The target is an ACT domain-containing protein from Acetobacteraceae.

Target sequence: MCDPVLVPVRFSVLAESSPGLLPRLLQPLAKRDLTVDAMTARREGCDMRVELVLEAMPAEMVHLVAGNLGQVIGVMEVRVDTGSALKLVA

Starting minibinder sequence: MKKLSKEQLKKLEKAYKLGEKVLSGEIDIKEMRKKFPLEEAWELMDKIPKELKKYALDIPFSFRGKSAKDLQLLIIAEEAKKIAKEVKKN

Backbone model:
């Protein structure tokens, strides 16, 4: 069994604000026992803009988590930034 | 507006007081997990009337270096704080 390739990743989510949104956005990560190295959430009108940064995420999980995030009720956009580009955004 | 039972309000207050102690450093998140497990936090919030959960929509925050499950618990504690404060109306 090969060791997983670990990559830094940022998920940028735009979602309609709703009760329990943030814990629900975290569920795809929680069920995989992932550590979130940085999380921010801020209100933009009726929406929330959420960023989740993981510095060492198994590369094979990235698209799975992105898909799960897009399935959360109220989510309008999911952006995935990986690799060295994360060093440009604090 | 629908009311919370006294039991529900006590559970909300327990949750947010534990969360405040973790954020201040008085207790460790492991101690909070023992006293208020994540499964119970989900059950508590699931039973809160939808009209009251709207008070928890505007939770801007930033966290670093926590498991996704621990973040869920801390966020639910912040949600509980907003709901409990609105129900009590100081």
């Amino acid at each position: 069994m090969c060791d997983p390739v670990l990559v830094p990743v940022r998920f940028s989510v735009l979602a309609e604000s709703s009760p329990g949104l943030l814990p629900r956005l975290l569920q795809p990560l929680a069920k995989r026992d992932l550590t979130v190295d940085a999380m921010t959430a801020r209100r933009e009108g009726c929406d929330m803009r959420v960023e989740l940064v993981l510095e060492a995420m198994p590369a094979e999980m990235v698209h799975l988590v992105a898909g799960n995030l897009g399935q959360v009720i109220g989510v309008m956009e999911v952006r995935v930034d990986t690799g060295s580009a994360l060093k440009l955004v604090a | 507006m629908k009311k919370l039972s006294k039991e529900q309000l006590k559970k909300l207050e327990k949750a947010y007081k534990l969360g405040e102690k973790v954020l201040s450093g008085e207790i460790d998140i492991k101690e909070m997990r023992k006293k208020f497990p994540l499964e119970e936090a989900w059950e508590l919030m699931d039973k809160i009337p939808k009209e009251l959960k709207k008070y928890a929509l505007d939770i801007p925050f930033s966290f670093r270096g926590k498991s996704a499950k621990d973040l869920q618990l801390l966020i639910i504690a912040e949600e509980a704080k907003k709901i409990a404060k609105e129900v009590k109306k100081n």

All structures and outcomes described here are computed predictions rather than measurements, and real binding may differ.

The first step makes L52A in the binder's fourth helix, and predicted binding is about unchanged. Neither leucine nor alanine keeps up a contact with the target, so the larger side chain seems to offer the interface little. The starting design remains the parent, the best design so far, on which each new substitution is made.

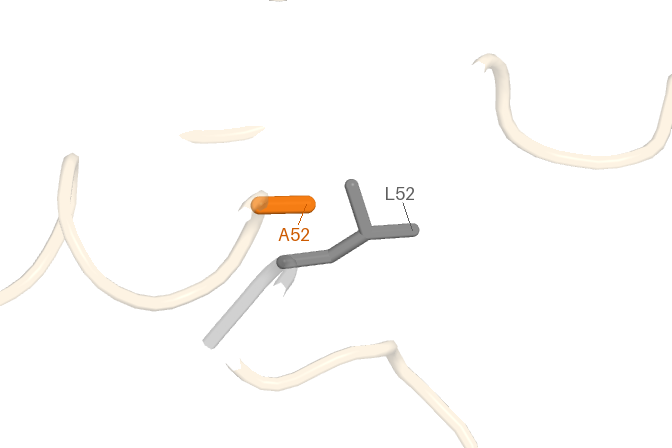
L52A is shown with the old side chain in gray and the new one in orange; target residues, blue in close-ups, are too distant to appear here. Only one of the repeated predictions is pictured each time, with dashes for its possible hydrogen bonds; the discussion ignores those that don't recur across predictions.

K69R/E79P, both in the fifth helix, gives a far poorer predicted binder. In the parent, K69 rests against target A30 and forms a salt bridge with target D33, while E79 lies against target P23. The variant cannot be placed reliably on the target. Arginine preserves the positive charge, whereas proline lacks the amide hydrogen that a helix needs, so E79P is the likelier cause, although the pair leaves this unresolved.

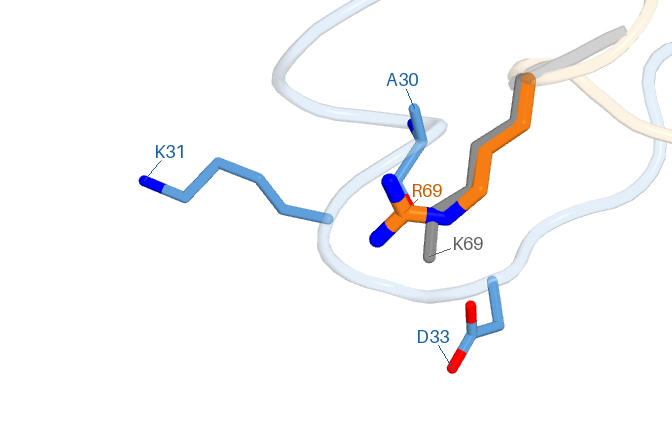
K69R is shown with target A30, K31 and D33.

With A68Y, the design is again a much poorer predicted binder. Binder A68, in the fifth helix, nestles against target L29 and A30 while its backbone hydrogen-bonds to that of target L34. With tyrosine there is no dependable bound arrangement. Where two backbones approach this closely, there is probably room for a methyl group but not an aromatic ring.

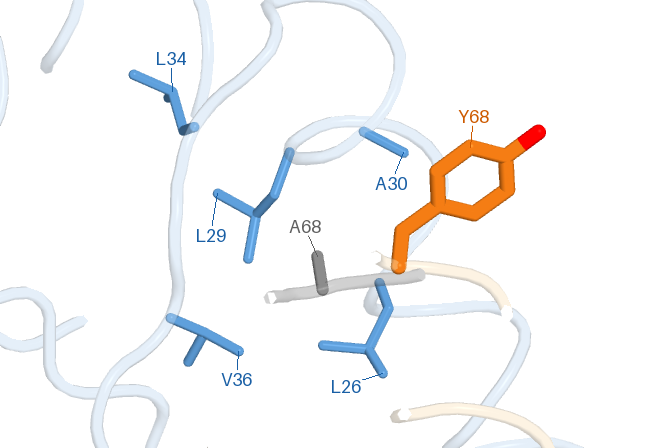
A68Y is shown among target L26, L29, A30, L34 and V36.

P60W, in the binder's strand, makes neither a better nor a poorer predicted binder and is not kept. Proline only grazes target A41, and tryptophan does the same despite its size. The extra hydrophobic surface apparently finds nothing on the target to cover.

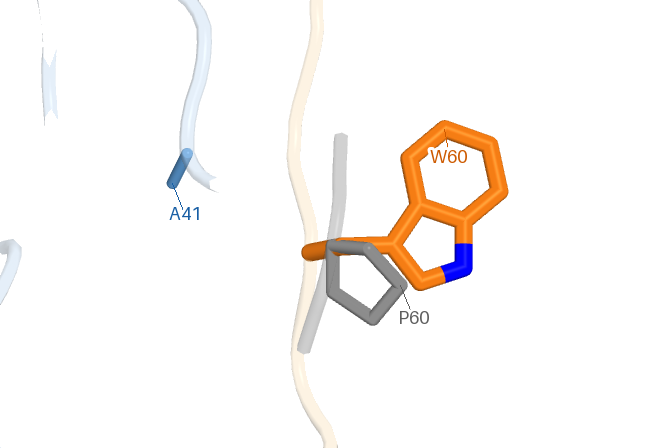
P60W appears beside target A41.

The next step, A68M, yields a far poorer predicted binder. Alanine's close fit against target L29 and A30 gives way to a complex too uncertain to interpret. Methionine is flexible and unbranched, yet it fares like tyrosine, which suggests that the difficulty at this position is size in general.

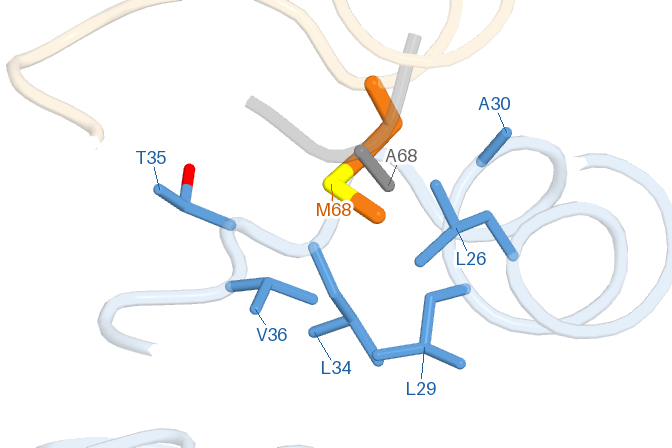
A68M is drawn with target L26, L29, A30, L34, T35 and V36.

R64F/A68M is also a much poorer predicted binder than the parent. R64, on the binder's strand, originally brushes target V36, D37 and A38, and the variant has no trustworthy placement from which to read new contacts. A68M had this effect alone, so all that can be said of the phenylalanine is that it does not rescue the design.

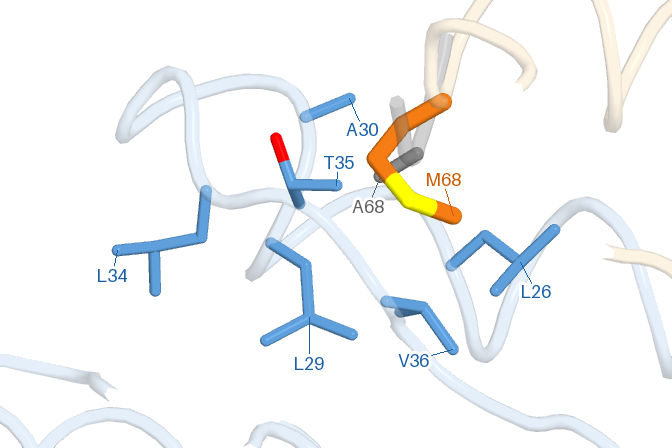
The A68M substitution of this pair is shown with target L26, L29, A30, L34, T35 and V36.

S62E leaves the design a comparable predicted binder. Serine at this strand position makes only light contact with target M39 and T40, whereas the longer glutamate settles against T40. A closer contact need not bring a net gain, perhaps because partly shielding a charge from water has its own cost. The starting design is still the parent.

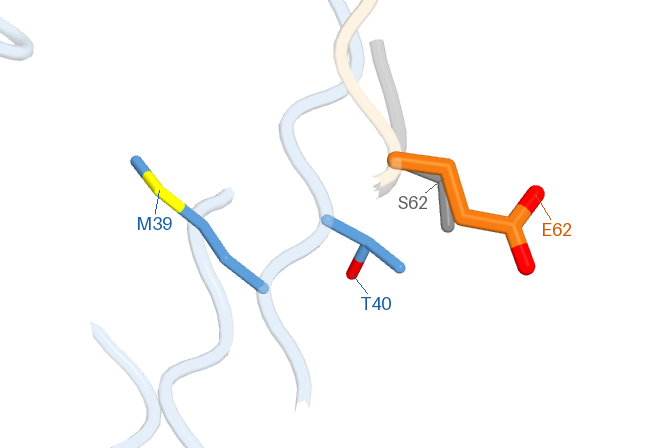
S62E is shown next to target M39 and T40.

F61V/L71I produces a better predicted binder and becomes the parent. On the binder's strand, F61 lay against target L22, M39 and A41; valine keeps L22 and A41, along with the backbone hydrogen bond to A41. In the fifth helix, L71 met target L26, V36 and M39; isoleucine keeps L26 and V36. Both positions thus withdraw from target M39 while staying hydrophobic. Relief of crowding there may help, as may valine's preference for strands, but neither substitution can be credited separately.

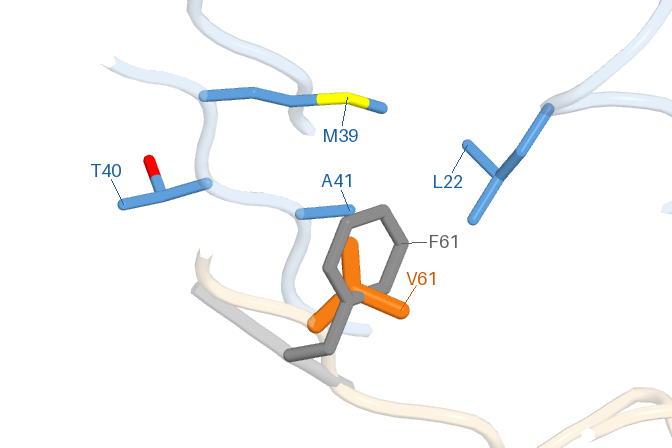
F61V is shown with target L22, M39, T40 and A41.

Against this new parent, K53G/E79K is a poorer predicted binder. K53, in the binder's fourth helix, leans on target P19, which glycine hardly reaches. Binder E79 sits against target P23, while its lysine replacement only skims G20 and P23. Proline rings offer nonpolar surface that even the carbon stem of a charged side chain can cover, and loosening both contacts plausibly explains the loss. Glycine may also destabilize the helix.

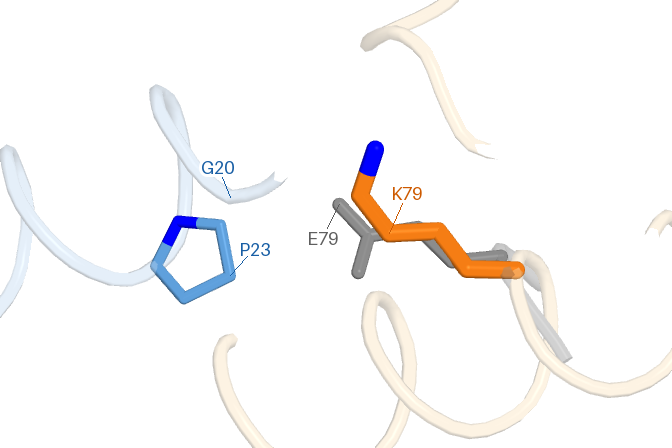
E79K appears with target G20 and P23.

L57D/Q72N makes a far poorer predicted binder. L57, in a binder loop, covers target S18 and P19; aspartate leaves them and forms a salt bridge with target R43. In the fifth helix, Q72 contacts target P23 and L26 and hydrogen-bonds to the P23 backbone and to target Q27. Asparagine, one methylene shorter, retains all of this except the bond to Q27. The new salt bridge apparently cannot repay the lost loop contact, the lost hydrogen bond, or both.

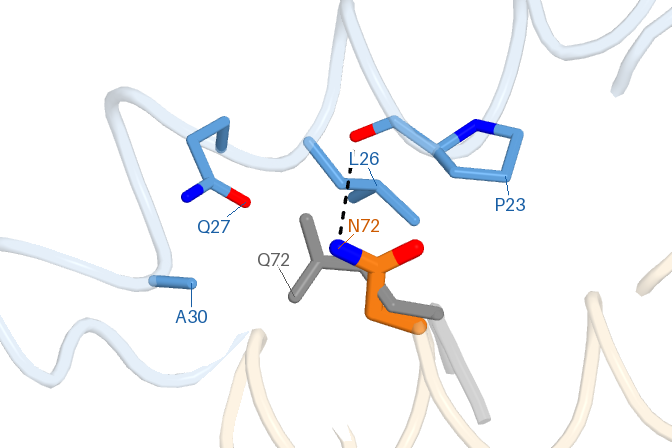
Q72N is drawn with target P23, L26, Q27 and A30.

A much poorer predicted binder also results from I59L/I75R. Binder I59, on the strand, has glancing contact with target L22 and M48, and leucine has no persistent contact at all. I75, in the fifth helix, fits against target L22, P23 and M39; arginine still reaches L22 and P23 but loses M39. Putting a charge on so hydrophobic a patch is probably costly, though the strand substitution may contribute.

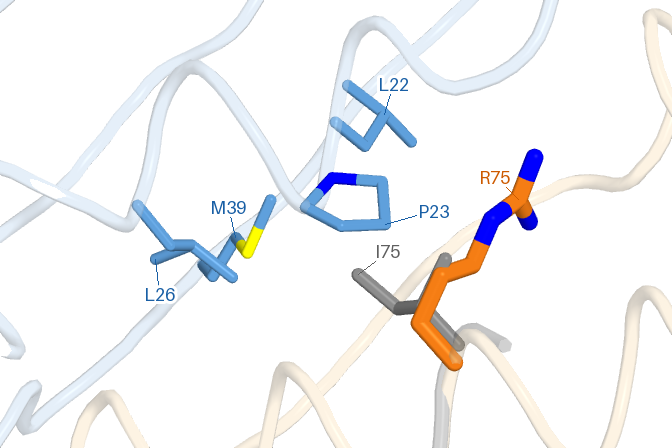
I75R is shown against target L22, P23, L26 and M39.

With K54E/P60A the design is a better predicted binder, and both substitutions pass into the parent. K54, in the binder's fourth helix, had no lasting target contact, and glutamate just reaches target P19. Alanine grazes target A41 as proline did. These small differences do not explain the gain. Removing proline might let the strand adopt a more regular shape, but P60W removed it too without benefit, so the cause stays open.

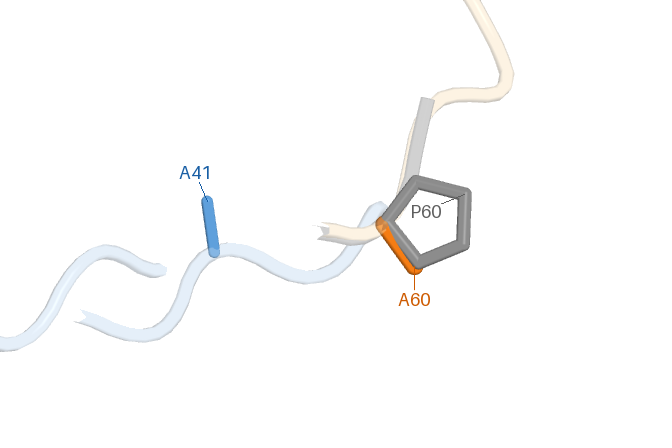
P60A is shown alongside target A41.

W42M/V61K gives a far poorer predicted binder. W42, in the binder's third helix, rests on target P23, and methionine touches both P23 and R24. Binder V61 contacts target A41 and bonds to its backbone, but lysine bonds to the backbone of target M39 instead, and the binder shifts. Binder I59 now pairs with target A41, and binder F63 moves from target M39 to D37, so the strand has slipped by two residues. Binder D46 gains a salt bridge with target R24, while binder L57 loses target S18 and P19. One reading is that the strand slides to keep lysine out of a nonpolar site, although W42M is not ruled out.

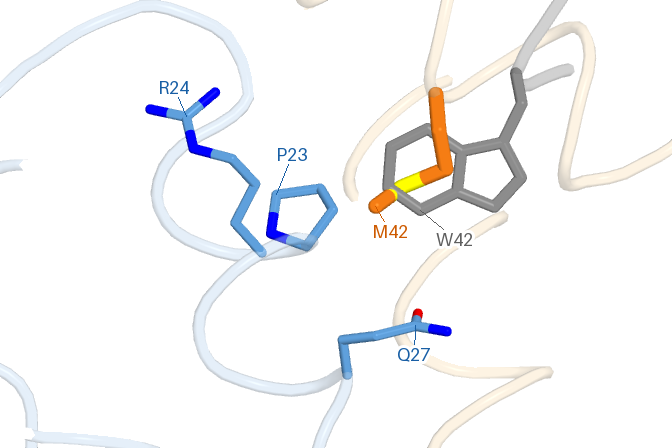
W42M appears with target P23, R24 and Q27.

The step to L57A/I59K yields a poorer predicted binder. In the current parent, L57 spreads over target S17, S18 and P19, whereas alanine only brushes target S17 and R43. At binder position 59, light contacts with target L22, A41, R42, R43 and M48 give way to a backbone hydrogen bond with R43, and binder F63 gains contact with target M39. As with L57D, interactions gained elsewhere accompany an overall loss, hinting that covering the target loop matters.

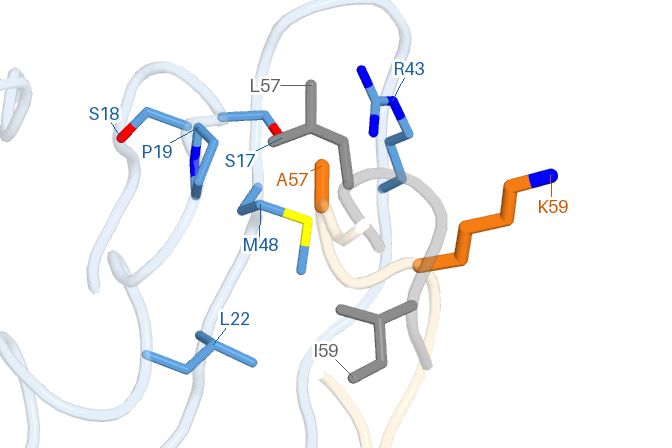
L57A and I59K are shown with target S17, S18, P19, L22, R43 and M48.

K66S/K69H is a far poorer predicted binder. In the parent, K66 joins the strand to target V36 through a backbone hydrogen bond, and K69 touches target A30 and pairs with target D33. The variant's position on the target is uncertain. Histidine is shorter than lysine and mostly neutral, making it a weak stand-in for that salt bridge. Serine could in principle keep the backbone bond, but its share of the loss is unknown.

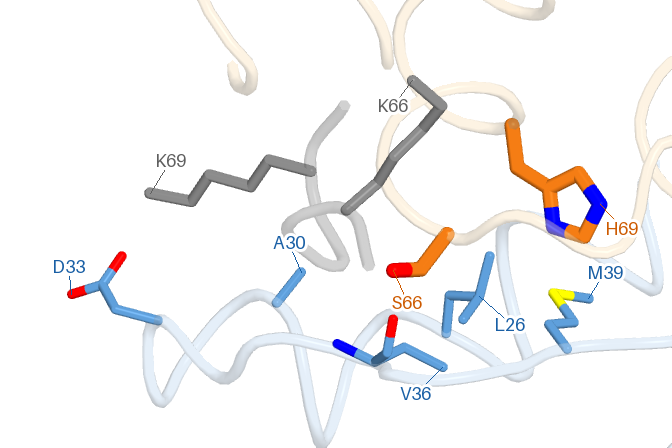
K69H and K66S are shown with the variant laid onto the parent's pose, near target L26, A30, D33, V36 and M39.

After R64G/K69E, the design is a much poorer predicted binder. Binder R64 skirts target V36, D37 and A38, and binder K69 pairs with target D33, so both positive charges lie near aspartates. No reliable complex emerges once one charge is removed and the other reversed. Electrostatics may be responsible, together with the flexibility that glycine brings to a strand.

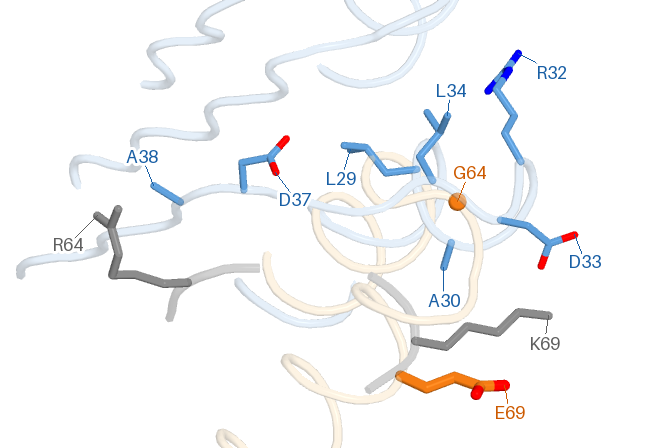
K69E and R64G are shown with the variant superimposed on the parent's pose, near target L29, A30, R32, D33, L34, D37 and A38.

L57E/K69E makes a poorer predicted binder as well. Glutamate at binder position 57 still lies against target S18 and P19 but loses S17. At binder position 69, the contact with target A30 and the salt bridge disappear, leaving a negative charge close to target D33, where repulsion is likely. This variant carries K69E and still has a defined pose, which suggests that R64G added to the larger loss in the previous step.

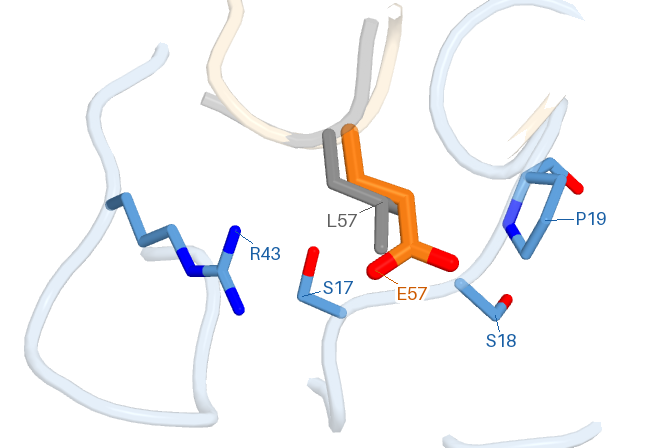
L57E is drawn with target S17, S18, P19 and R43.

G65N, on the binder's strand, gives a better predicted binder and is kept. Glycine forms backbone hydrogen bonds with target V36 and D37, and asparagine forms the same ones. The gain belongs to this substitution alone, yet the contacts do not account for it. Asparagine tolerates some of the backbone shapes favored by glycine while being less flexible, so it may steady the bound conformation.

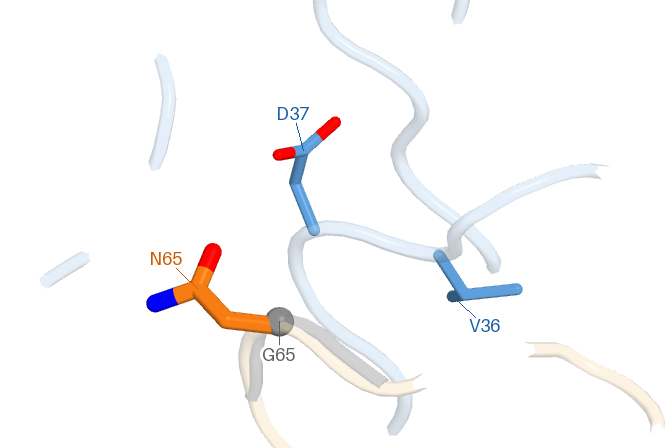
G65N is shown beside target V36 and D37.

The best design overall carries K54E/P60A/F61V/G65N/L71I. It is a far better predicted binder than the starting design, and its interface is modelled with confidence.

Final sequence: MKKLSKEQLKKLEKAYKLGEKVLSGEIDIKEMRKKFPLEEAWELMDKIPKELKEYALDIAVSFRNKSAKDIQLLIIAEEAKKIAKEVKKN

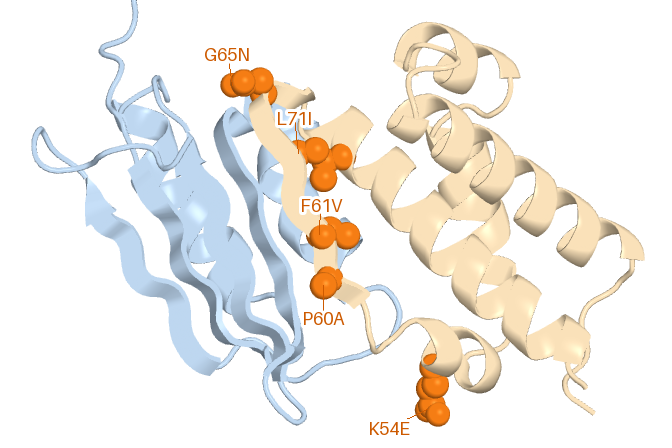
The whole final complex is shown with the target in pale blue, the binder in pale orange and the side chains that differ from the start as orange spheres.

For this target, the predictions favor a binder that pairs a strand with the target's own and lays a helix over the hydrophobic surface beside it. The strand is held largely by backbone hydrogen bonds: binder V61 to target A41, binder F63 to target M39, binder N65 to target V36 and D37, and binder K66 to target V36. A compact hydrophobic residue suits position 61, where valine was favored together with isoleucine at 71, and asparagine is preferred to glycine at 65. Binder positions 52, 60 and 62 tolerate the substitutions tried.

In the binder's fifth helix, the predictions favor a small residue at 68, against target L29 and A30, and aliphatic side chains at 71 and 75, over target L22, P23, L26, V36 and M39. They also point to lysine at 69 for target D33 and glutamine at 72 to reach target Q27. Binder W42, I76 and E79 surround target P23, while binder K53 and L57 cover the loop around target P19. Most of these preferences rest on paired substitutions and are less certain than those at 65 and 68.

The predictions argue against bulk at binder position 68 and, more tentatively, against positive charge at 61 or 75, negative charge at 69, short or acidic residues at 57, glycine at 53 or 64, and proline or lysine at 79. They favor preserving the strand pairing and the close nonpolar fit over adding a salt bridge or hydrogen bond at their expense.